Student: The target is a DUF4240 domain-containing protein from Bacteroidota, with this sequence: MKNIIYKILWSTIEDFVGLWEILWELNSLLPEKSHKENLESVRKILKYFLEQNLVTFYMNKWGNDELEGLSSNEAILFLKDEKYWNAPAINEMCIKIGNTEKGEKFYNEELVSDFI

The starting minibinder is: MSRRRRERRLRRIRRRFELARQNYKVLGISPEEFLEFLRVLFIVYVRRFPDDAEEIREIYEEFVSEVEEAAR

Predicted structure:
């Protein structure tokens, strides 16, 4: 679970990433788990990231550059909305995830301490 | 734009196509619906990275060919 958490955090550092893409990543990392189980796991992991200010959520029309930042409280409510866990059509509203400075430090410091 | 940054970007894009391919059957998406998603994904990345459009098209066409062959 720790390694999976860091892989998910890295995805948000590497580039803006959609909610559905994080779920798809967990499906690929844990193919023995059901879709429902992986969805609940991703919801818990992302809720933790939001509560710890490791990531920021954004509203985005898919395929457009504009990202509208959400507060952590708003973002936590969107985790419950089934709509945003499916792949969007072009120009459809979706949720994107990006990093924070704290999230990058968390990732980098844990990797360093893990490889002593 | 540096060559290393561009190469990392293209690897990320390829990984996103691969991730979609790994998931579409489990999600119950038909090959036709999946081909439409791949087209949308191609458009999204070309809009974002127009200077890499040719390389992104090559990636897209590889995945389309795999889906079309599997559907025959």
């Amino acid at each position: 679970m720790k390694n999976i958490i860091y892989k998910i955090l890295w995805s948000t550092i590497e580039d803006f990433v959609g909610l559905w893409e994080i779920l798809w990543e967990l499906n690929s990392l844990l193919p023995e788990k059901s879709h429902k189980e992986n969805l609940e796991s991703v919801r818990k992991i992302l809720k933790y990231f939001l509560e710890q200010n490791l990531v920021t959520f954004y509203m985005n029309k898919w395929g457009n550059d504009e990202l509208e930042g959400l507060s952590s409280n708003e973002a936590i409510l969107f985790l419950k909305d089934e709509k945003y866990w499916n792949a969007p059509a072009i120009n459809e509203m979706c949720i994107k995830i990006g990093n924070t400075e704290k999230g990058e430090k968390f990732y980098n410091e844990e990797l360093v301490s893990d490889f002593i | 734009m540096s060559r290393r940054r561009r190469e990392r970007r293209l690897r990320r894009i390829r990984r996103r196509f691969e991730l979609a391919r790994q998931n579409y059957k489990v999600l119950g998406i038909s090959p036709e619906e999946f081909l439409e998603f791949l087209r949308v994904l191609f458009i999204v990345y070309v809009r974002r990275f127009p200077d890499d459009a040719e390389e992104i098209r090559e990636i897209y066409e590889e995945f389309v060919s795999e889906v079309e062959e599997a559907a025959r």

Tutor: Every structure and binding outcome here is a computed prediction, not an assay result.

Student: What does p.Arg47Gln do? Arg47, in the binder's second helix, lies against target Ile90 and hydrogen-bonds to target Asn91.

Tutor: Predicted affinity falls sharply, and the candidate cannot be placed on the target with confidence. Glutamine is shorter and uncharged, so it may be unable to serve both partners. The starting design remains our reference.

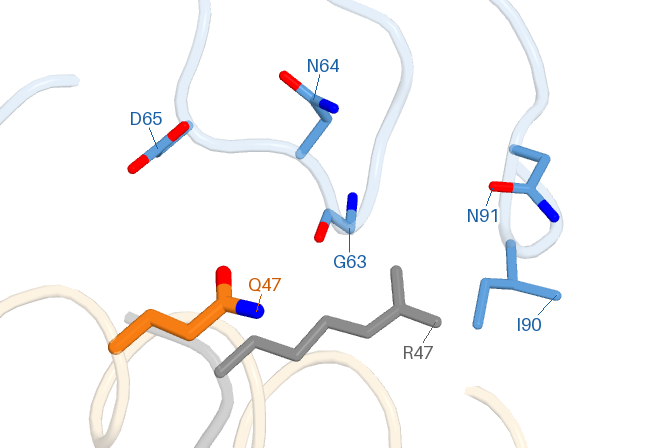
The p.Arg47Gln site near target Ile90 and Asn91, with the old side chain gray, the new one orange and target residues blue. The close-ups each come from a single predicted structure, whose polar contacts are dashed; a bond that most other predictions lack is treated as absent in the text.

Student: And p.Arg16Lys, in the first helix? Arg16 only grazes target Ser11, Glu14, Val17 and Glu21.

Tutor: This candidate is expected to be a stronger binder and becomes the reference. Lys16 settles against target Glu21 in a salt bridge, and binder Ile43 gains contact with target Ile90. The charge is unchanged, so lysine probably just positions it better.

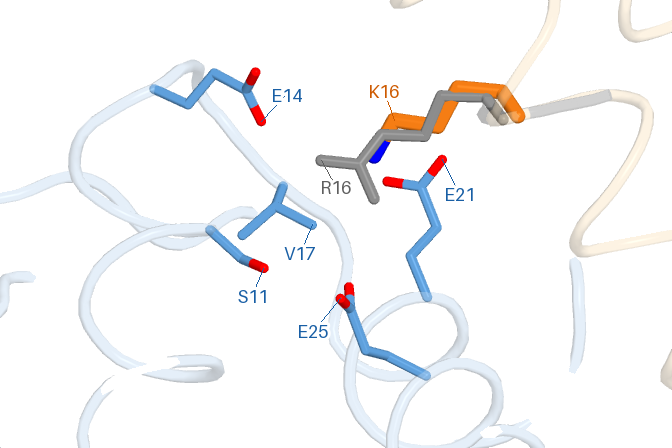
The p.Arg16Lys edit, with target Glu14, Val17 and Glu21.

Student: What about the same swap in p.Arg47Lys, where arginine meets target Ile90 and Asn91?

Tutor: It is much less likely to bind, by the model. Lys47 hydrogen-bonds to the backbone of target Gly63 instead, and binder Ile43 loses Ile90. Positive charge alone seems insufficient; arginine's reach and broad guanidinium group may matter.

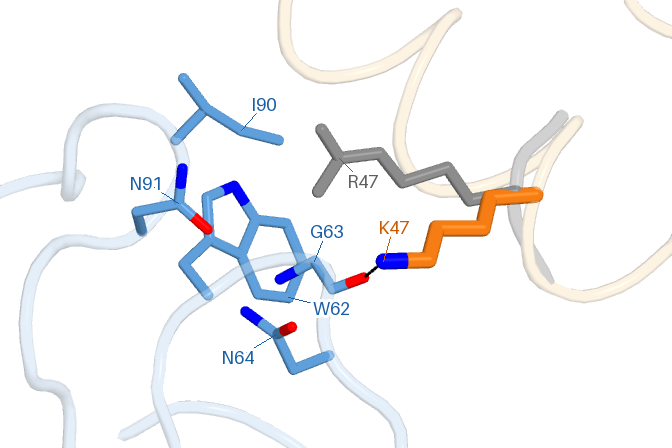
The p.Arg47Lys edit, with target Gly63, Ile90 and Asn91.

Student: In the reference, first-helix Arg12 rests on target Glu14. How does p.Arg12Ile fare?

Tutor: Predicted affinity holds about level, so the edit is not kept. Ile12 also rests on Glu14, and binder Leu19 picks up target Glu21. This contact apparently needs no charge.

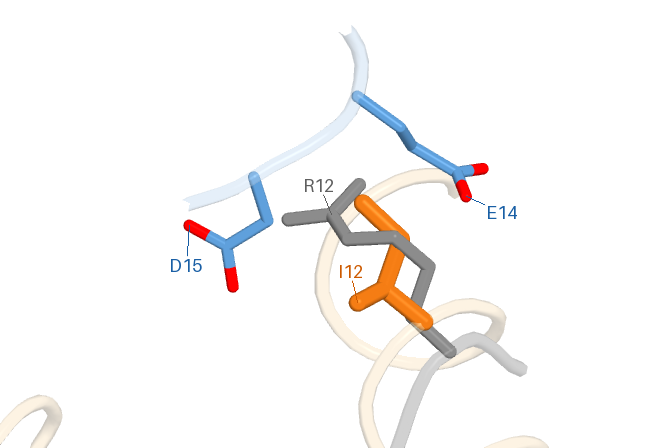
The p.Arg12Ile edit, with target Glu14 and Asp15.

Student: Val26, also in the first helix, has no consistent contact with the target. What happens with p.Val26Ile?

Tutor: The candidate is more likely to bind, by the model, and takes over as the reference. Ile26 touches target Asn27, so its extra carbon plausibly closes a small gap at the interface's edge.

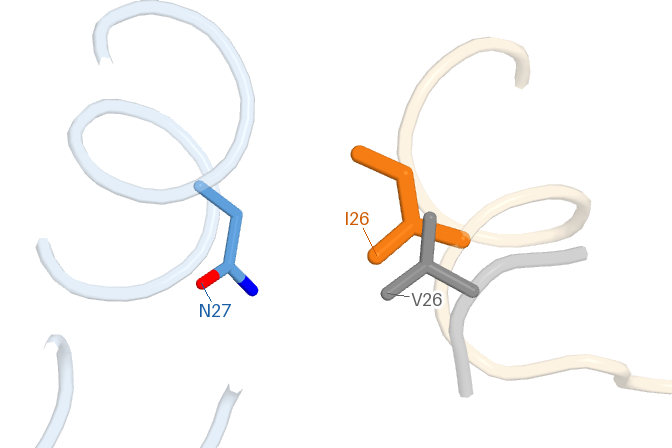
The p.Val26Ile edit, with target Asn27.

Student: Then p.Val44Ile, in the second helix? Val44 sits against target Trp62 and Gly63.

Tutor: Here we expect a weaker binder. Ile44 keeps those partners, but binder Ile43 and Arg47 both lose target Ile90, and Arg47 also leaves Gly63. The larger side chain may push its neighbors out of position.

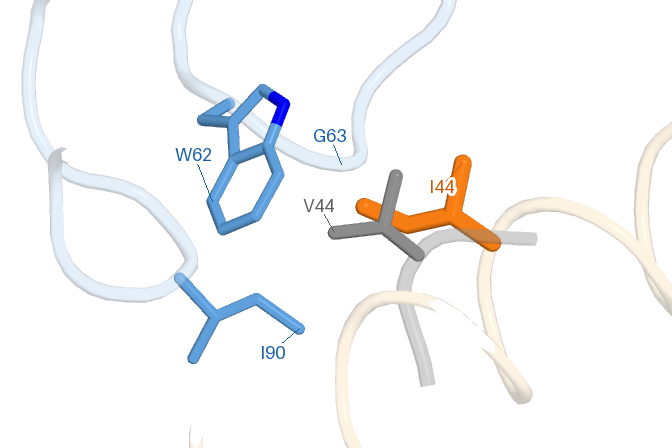
The p.Val44Ile edit, with target Trp62, Gly63 and Ile90.

Student: Binder Lys16 has its salt bridge to target Glu21. What comes of p.Lys16Glu?

Tutor: A steep fall in predicted affinity. Glu16 puts negative charge beside Glu21, likely turning attraction into repulsion. Binder Arg12 gains a salt bridge to target Asp15, but that does not compensate.

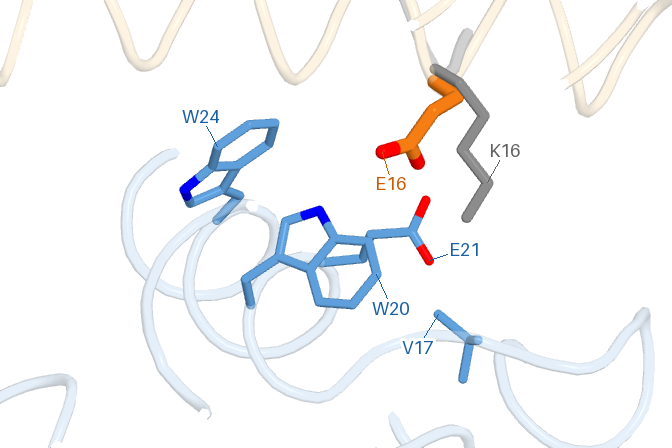
The p.Lys16Glu edit, with target Val17, Trp20, Glu21 and Trp24.

Student: How about p.Ala20Met? This first-helix alanine lies against target Trp24.

Tutor: The model makes it far less likely to bind. Met20 reaches target Trp20 as well as Trp24, and binder Leu27 gains Trp24. However, binder Phe37 loses target Trp62, and binder Arg47 loses target Gly63. Alanine's smallness probably lets the binder sit close.

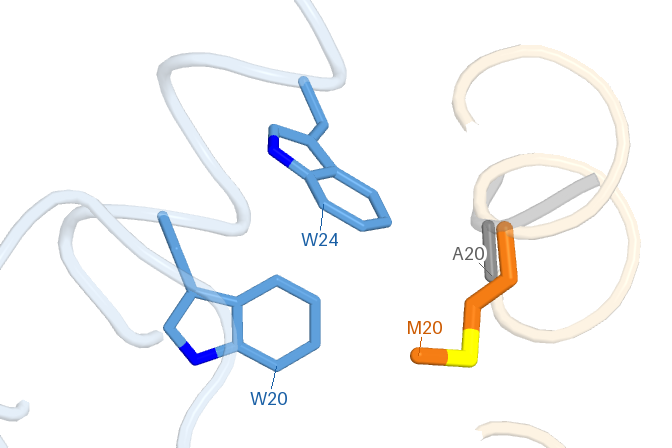
The p.Ala20Met edit, with target Trp20 and Trp24.

Student: Second-helix Arg48 forms a salt bridge with target Asp15. What does p.Arg48Asn give?

Tutor: An expected weaker binder. Asn48 merely brushes target Gly63. Being short and neutral, it cannot replace the salt bridge, which likely explains the loss.

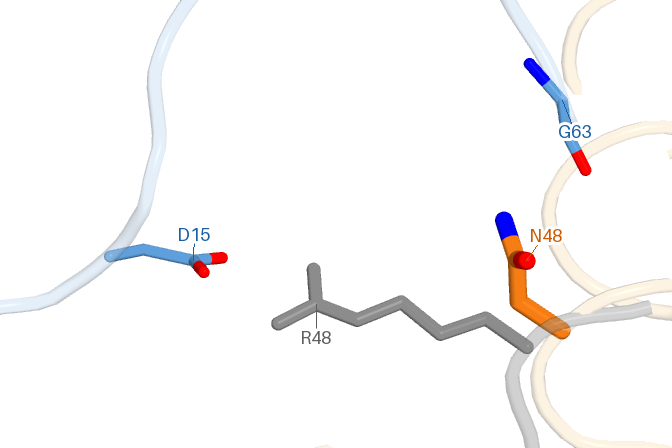
The p.Arg48Asn edit, with target Asp15 and Gly63.

Student: And p.Leu41Phe, where the second helix's leucine presses on target Trp62?

Tutor: Predicted affinity falls. Phe41 touches target Trp24 and Trp62, and binder Leu27 gains Trp24. But binder Phe37 and Val40 come away from Trp62, and binder Arg47 from target Gly63. The ring seems to crowd out the surrounding contacts.

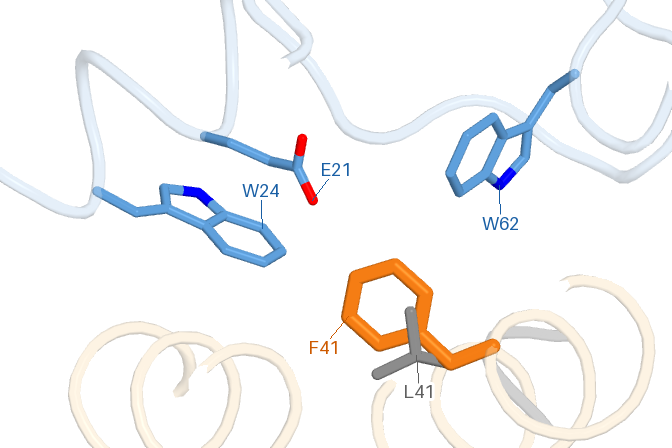
The p.Leu41Phe edit, with target Glu21, Trp24 and Trp62.

Student: First-helix Asn23 lies on target Trp24 and hydrogen-bonds to its backbone, as well as to target Asn27 and Ser28. What about p.Asn23Tyr?

Tutor: This candidate is much less likely to bind, by the model, which finds no reliable placement for it. A compact amide can both donate and accept hydrogen bonds at close range, and a bulky ring presumably cannot reproduce that network.

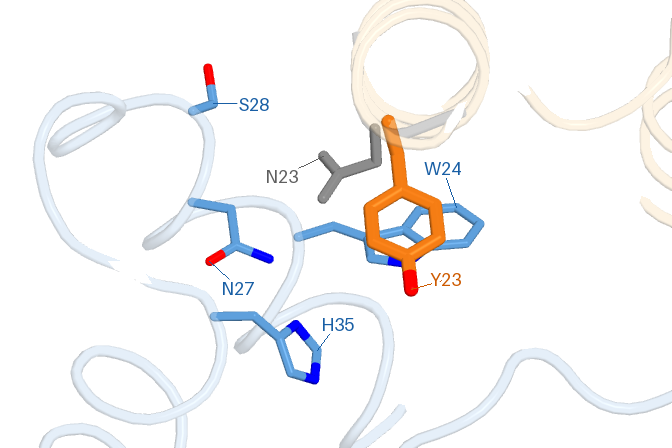
The p.Asn23Tyr site, with target Trp24, Asn27, Ser28 and His35.

Student: Second-helix Phe37 nestles against target Trp24, Trp62 and Ala87. How does p.Phe37Tyr do?

Tutor: Predicted affinity rises, making this the new reference. Tyr37 keeps that packing and adds a hydrogen bond to target Trp20. Binder Leu19 also gains target Glu21, and binder Leu27 gains Trp24. The hydroxyl likely helps by finding a partner without disturbing the ring's fit.

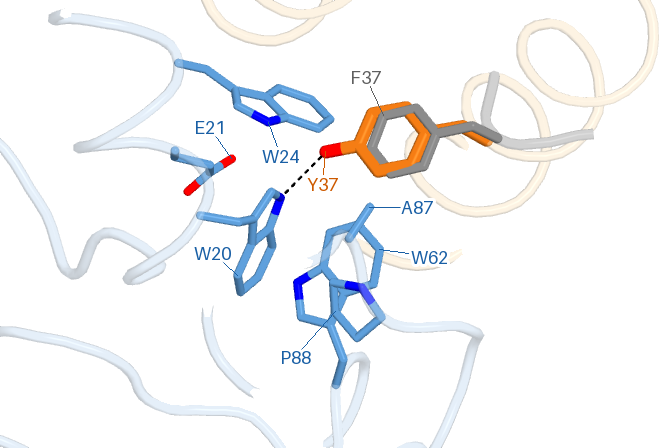
The p.Phe37Tyr edit, with target Trp20, Trp24, Trp62 and Ala87.

Student: Returning to binder Leu41 and its contact with target Trp62, what does p.Leu41Glu do?

Tutor: It is expected to be a far weaker binder. Glu41 still touches Trp62 and even hydrogen-bonds to it, but brings its charge near target Glu21. Binder Lys16 and Leu19 lose packing on Glu21, and binder Ile43 on target Ile90. Repulsion is a likely cause; with the phenylalanine result, this suggests a place for a medium-sized nonpolar residue.

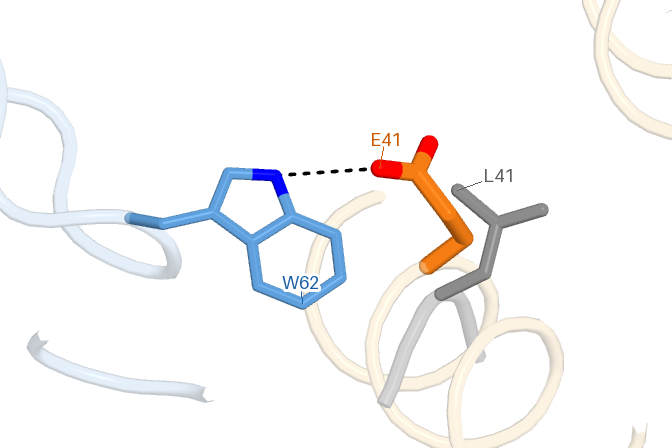
The p.Leu41Glu edit, with target Trp62.

Student: First-helix Gln22 hydrogen-bonds to target Ser28. And with p.Gln22Ser?

Tutor: The candidate is about as likely to bind, by the model, so the reference keeps glutamine. Ser22 also bonds to Ser28, suggesting that a polar group matters more than length here.

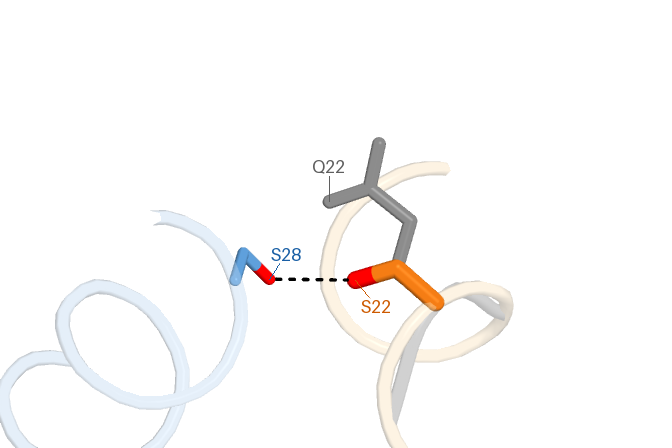
The p.Gln22Ser edit, with target Ser28.

Student: What of p.Val44Glu, replacing the valine beside target Trp62 and Gly63?

Tutor: Predicted affinity drops a long way. Glu44 forms a salt bridge with target Lys96 but gives up valine's packing. Binder Lys16 gains a hydrogen bond to the backbone of target Phe16, and binder Tyr37 adds contacts with target Trp20 and Glu21. Meanwhile, binder Ile43 and Arg47 lose target Ile90, and Arg47 loses target Asn91. As with isoleucine, a larger residue seems to unsettle this corner.

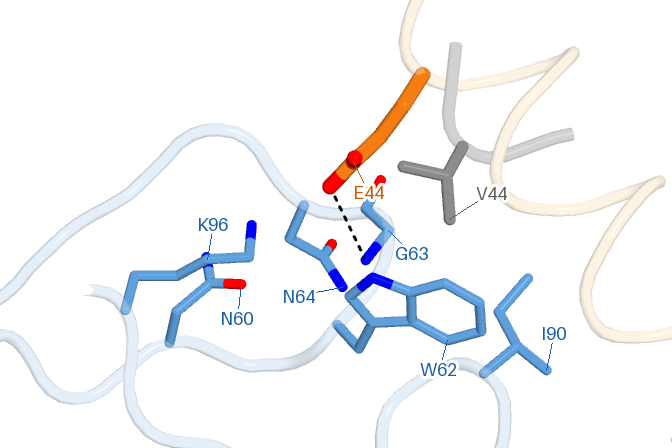
The p.Val44Glu edit, with target Trp62, Gly63, Ile90 and Lys96.

Student: Next door, binder Ile43 leans on target Ile90. How does p.Ile43Met compare?

Tutor: It is less likely to bind, by the model. Met43 hardly reaches Ile90, and binder Arg47 trades Ile90 and target Asn91 for a hydrogen bond to the backbone of target Gly63. Branched isoleucine may brace this patch better than flexible methionine.

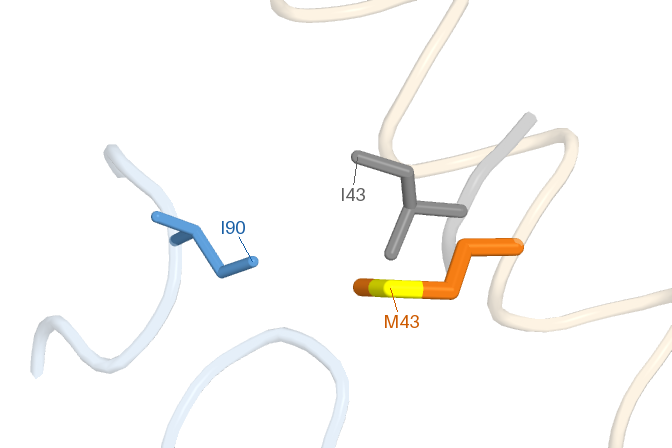
The p.Ile43Met edit, with target Ile90.

Student: Binder Arg47 currently lies along target Gly63 and Ile90 and bonds to target Asn91. What happens with p.Arg47Ile?

Tutor: The expectation is a weaker binder. Ile47 makes only glancing contact with Gly63. It offers no side-chain hydrogen bond and is probably too short to span the site.

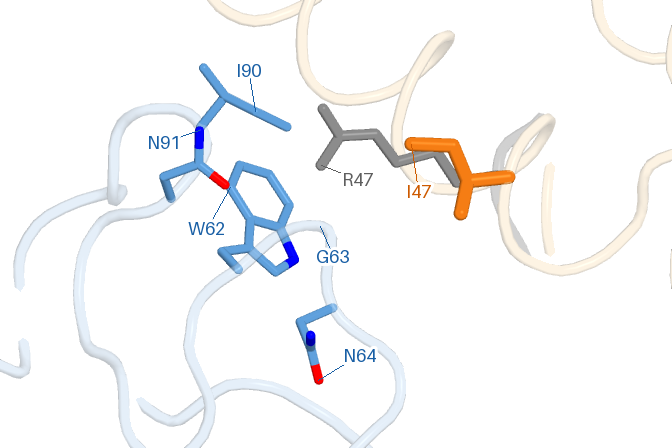
The p.Arg47Ile edit, with target Gly63, Ile90 and Asn91.

Student: First-helix Leu19 fits against target Glu21, Trp24 and Glu25. What does p.Leu19Trp bring?

Tutor: A large fall in predicted affinity. Trp19 keeps both glutamates but loses Trp24. Its rigid ring may be too big to tuck in where leucine does.

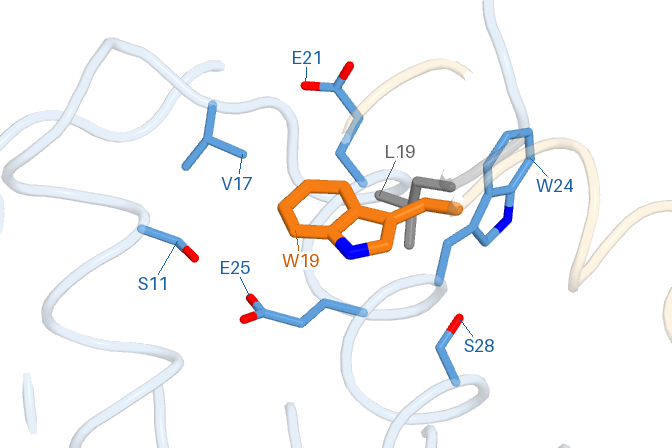
The p.Leu19Trp edit, with target Glu21, Trp24 and Glu25.

Student: And p.Arg47Leu, again replacing the arginine at target Gly63, Ile90 and Asn91?

Tutor: Predicted affinity falls, and the reference stands. Leu47 just skims Gly63 and Ile90, with no bond to Asn91. Arginine seems to combine packing and hydrogen bonding as no replacement does, though the contacts don't explain why lysine and glutamine cost more than leucine and isoleucine.

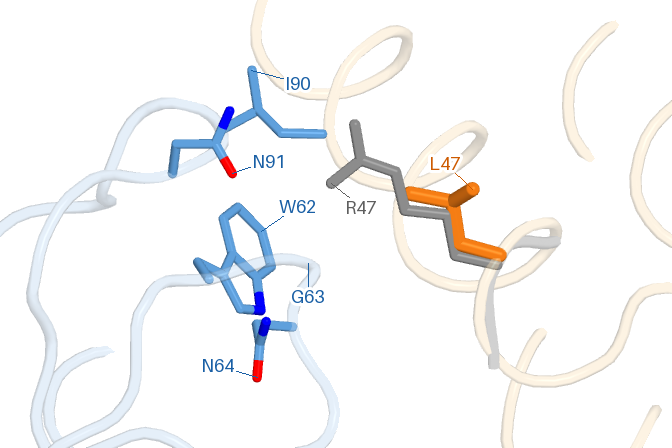
The p.Arg47Leu edit, with target Gly63, Ile90 and Asn91.

Student: Which design is best overall?

Tutor: The one carrying p.Arg16Lys, p.Val26Ile and p.Phe37Tyr. It is expected to be a much stronger binder than the start, and its interface is modelled with confidence. Its sequence is: MSRRRRERRLRRIRRKFELARQNYKILGISPEEFLEYLRVLFIVYVRRFPDDAEEIREIYEEFVSEVEEAAR

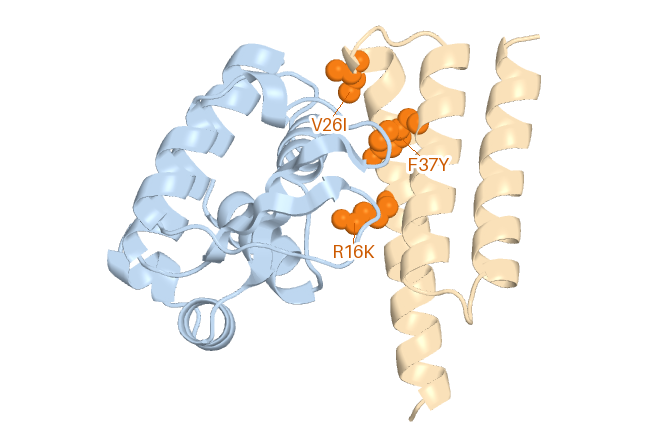
The whole final complex, with the target pale blue, the binder pale orange and side chains that differ from the start as orange spheres.

Student: So what does this target want from a binder?

Tutor: The predictions favor closely fitted side chains around target Trp24, Trp62 and Ile90. On the binder, that means a small Ala20, a compact Val44, medium-sized nonpolar Leu19, Leu41 and Ile43, and an aromatic Tyr37 whose hydroxyl reaches target Trp20. Binder Val40 also contributes packing but was never varied.

They favor specific polar partners too: binder Asn23 for target Trp24, Asn27 and Ser28, binder Arg47 for target Ile90 and Asn91, and positive charges at binder positions 16 and 48 for target Glu21 and Asp15. Isoleucine is preferred at binder position 26, though its contact with Asn27 is not evident in the final complex. Binder positions 12 and 22 each tolerate the substitution tried.

The predictions argue against extra bulk at binder positions 19, 20, 23, 41 and 44, against negative charge near target Glu21, and against gaining a new contact at the expense of those around target Ile90.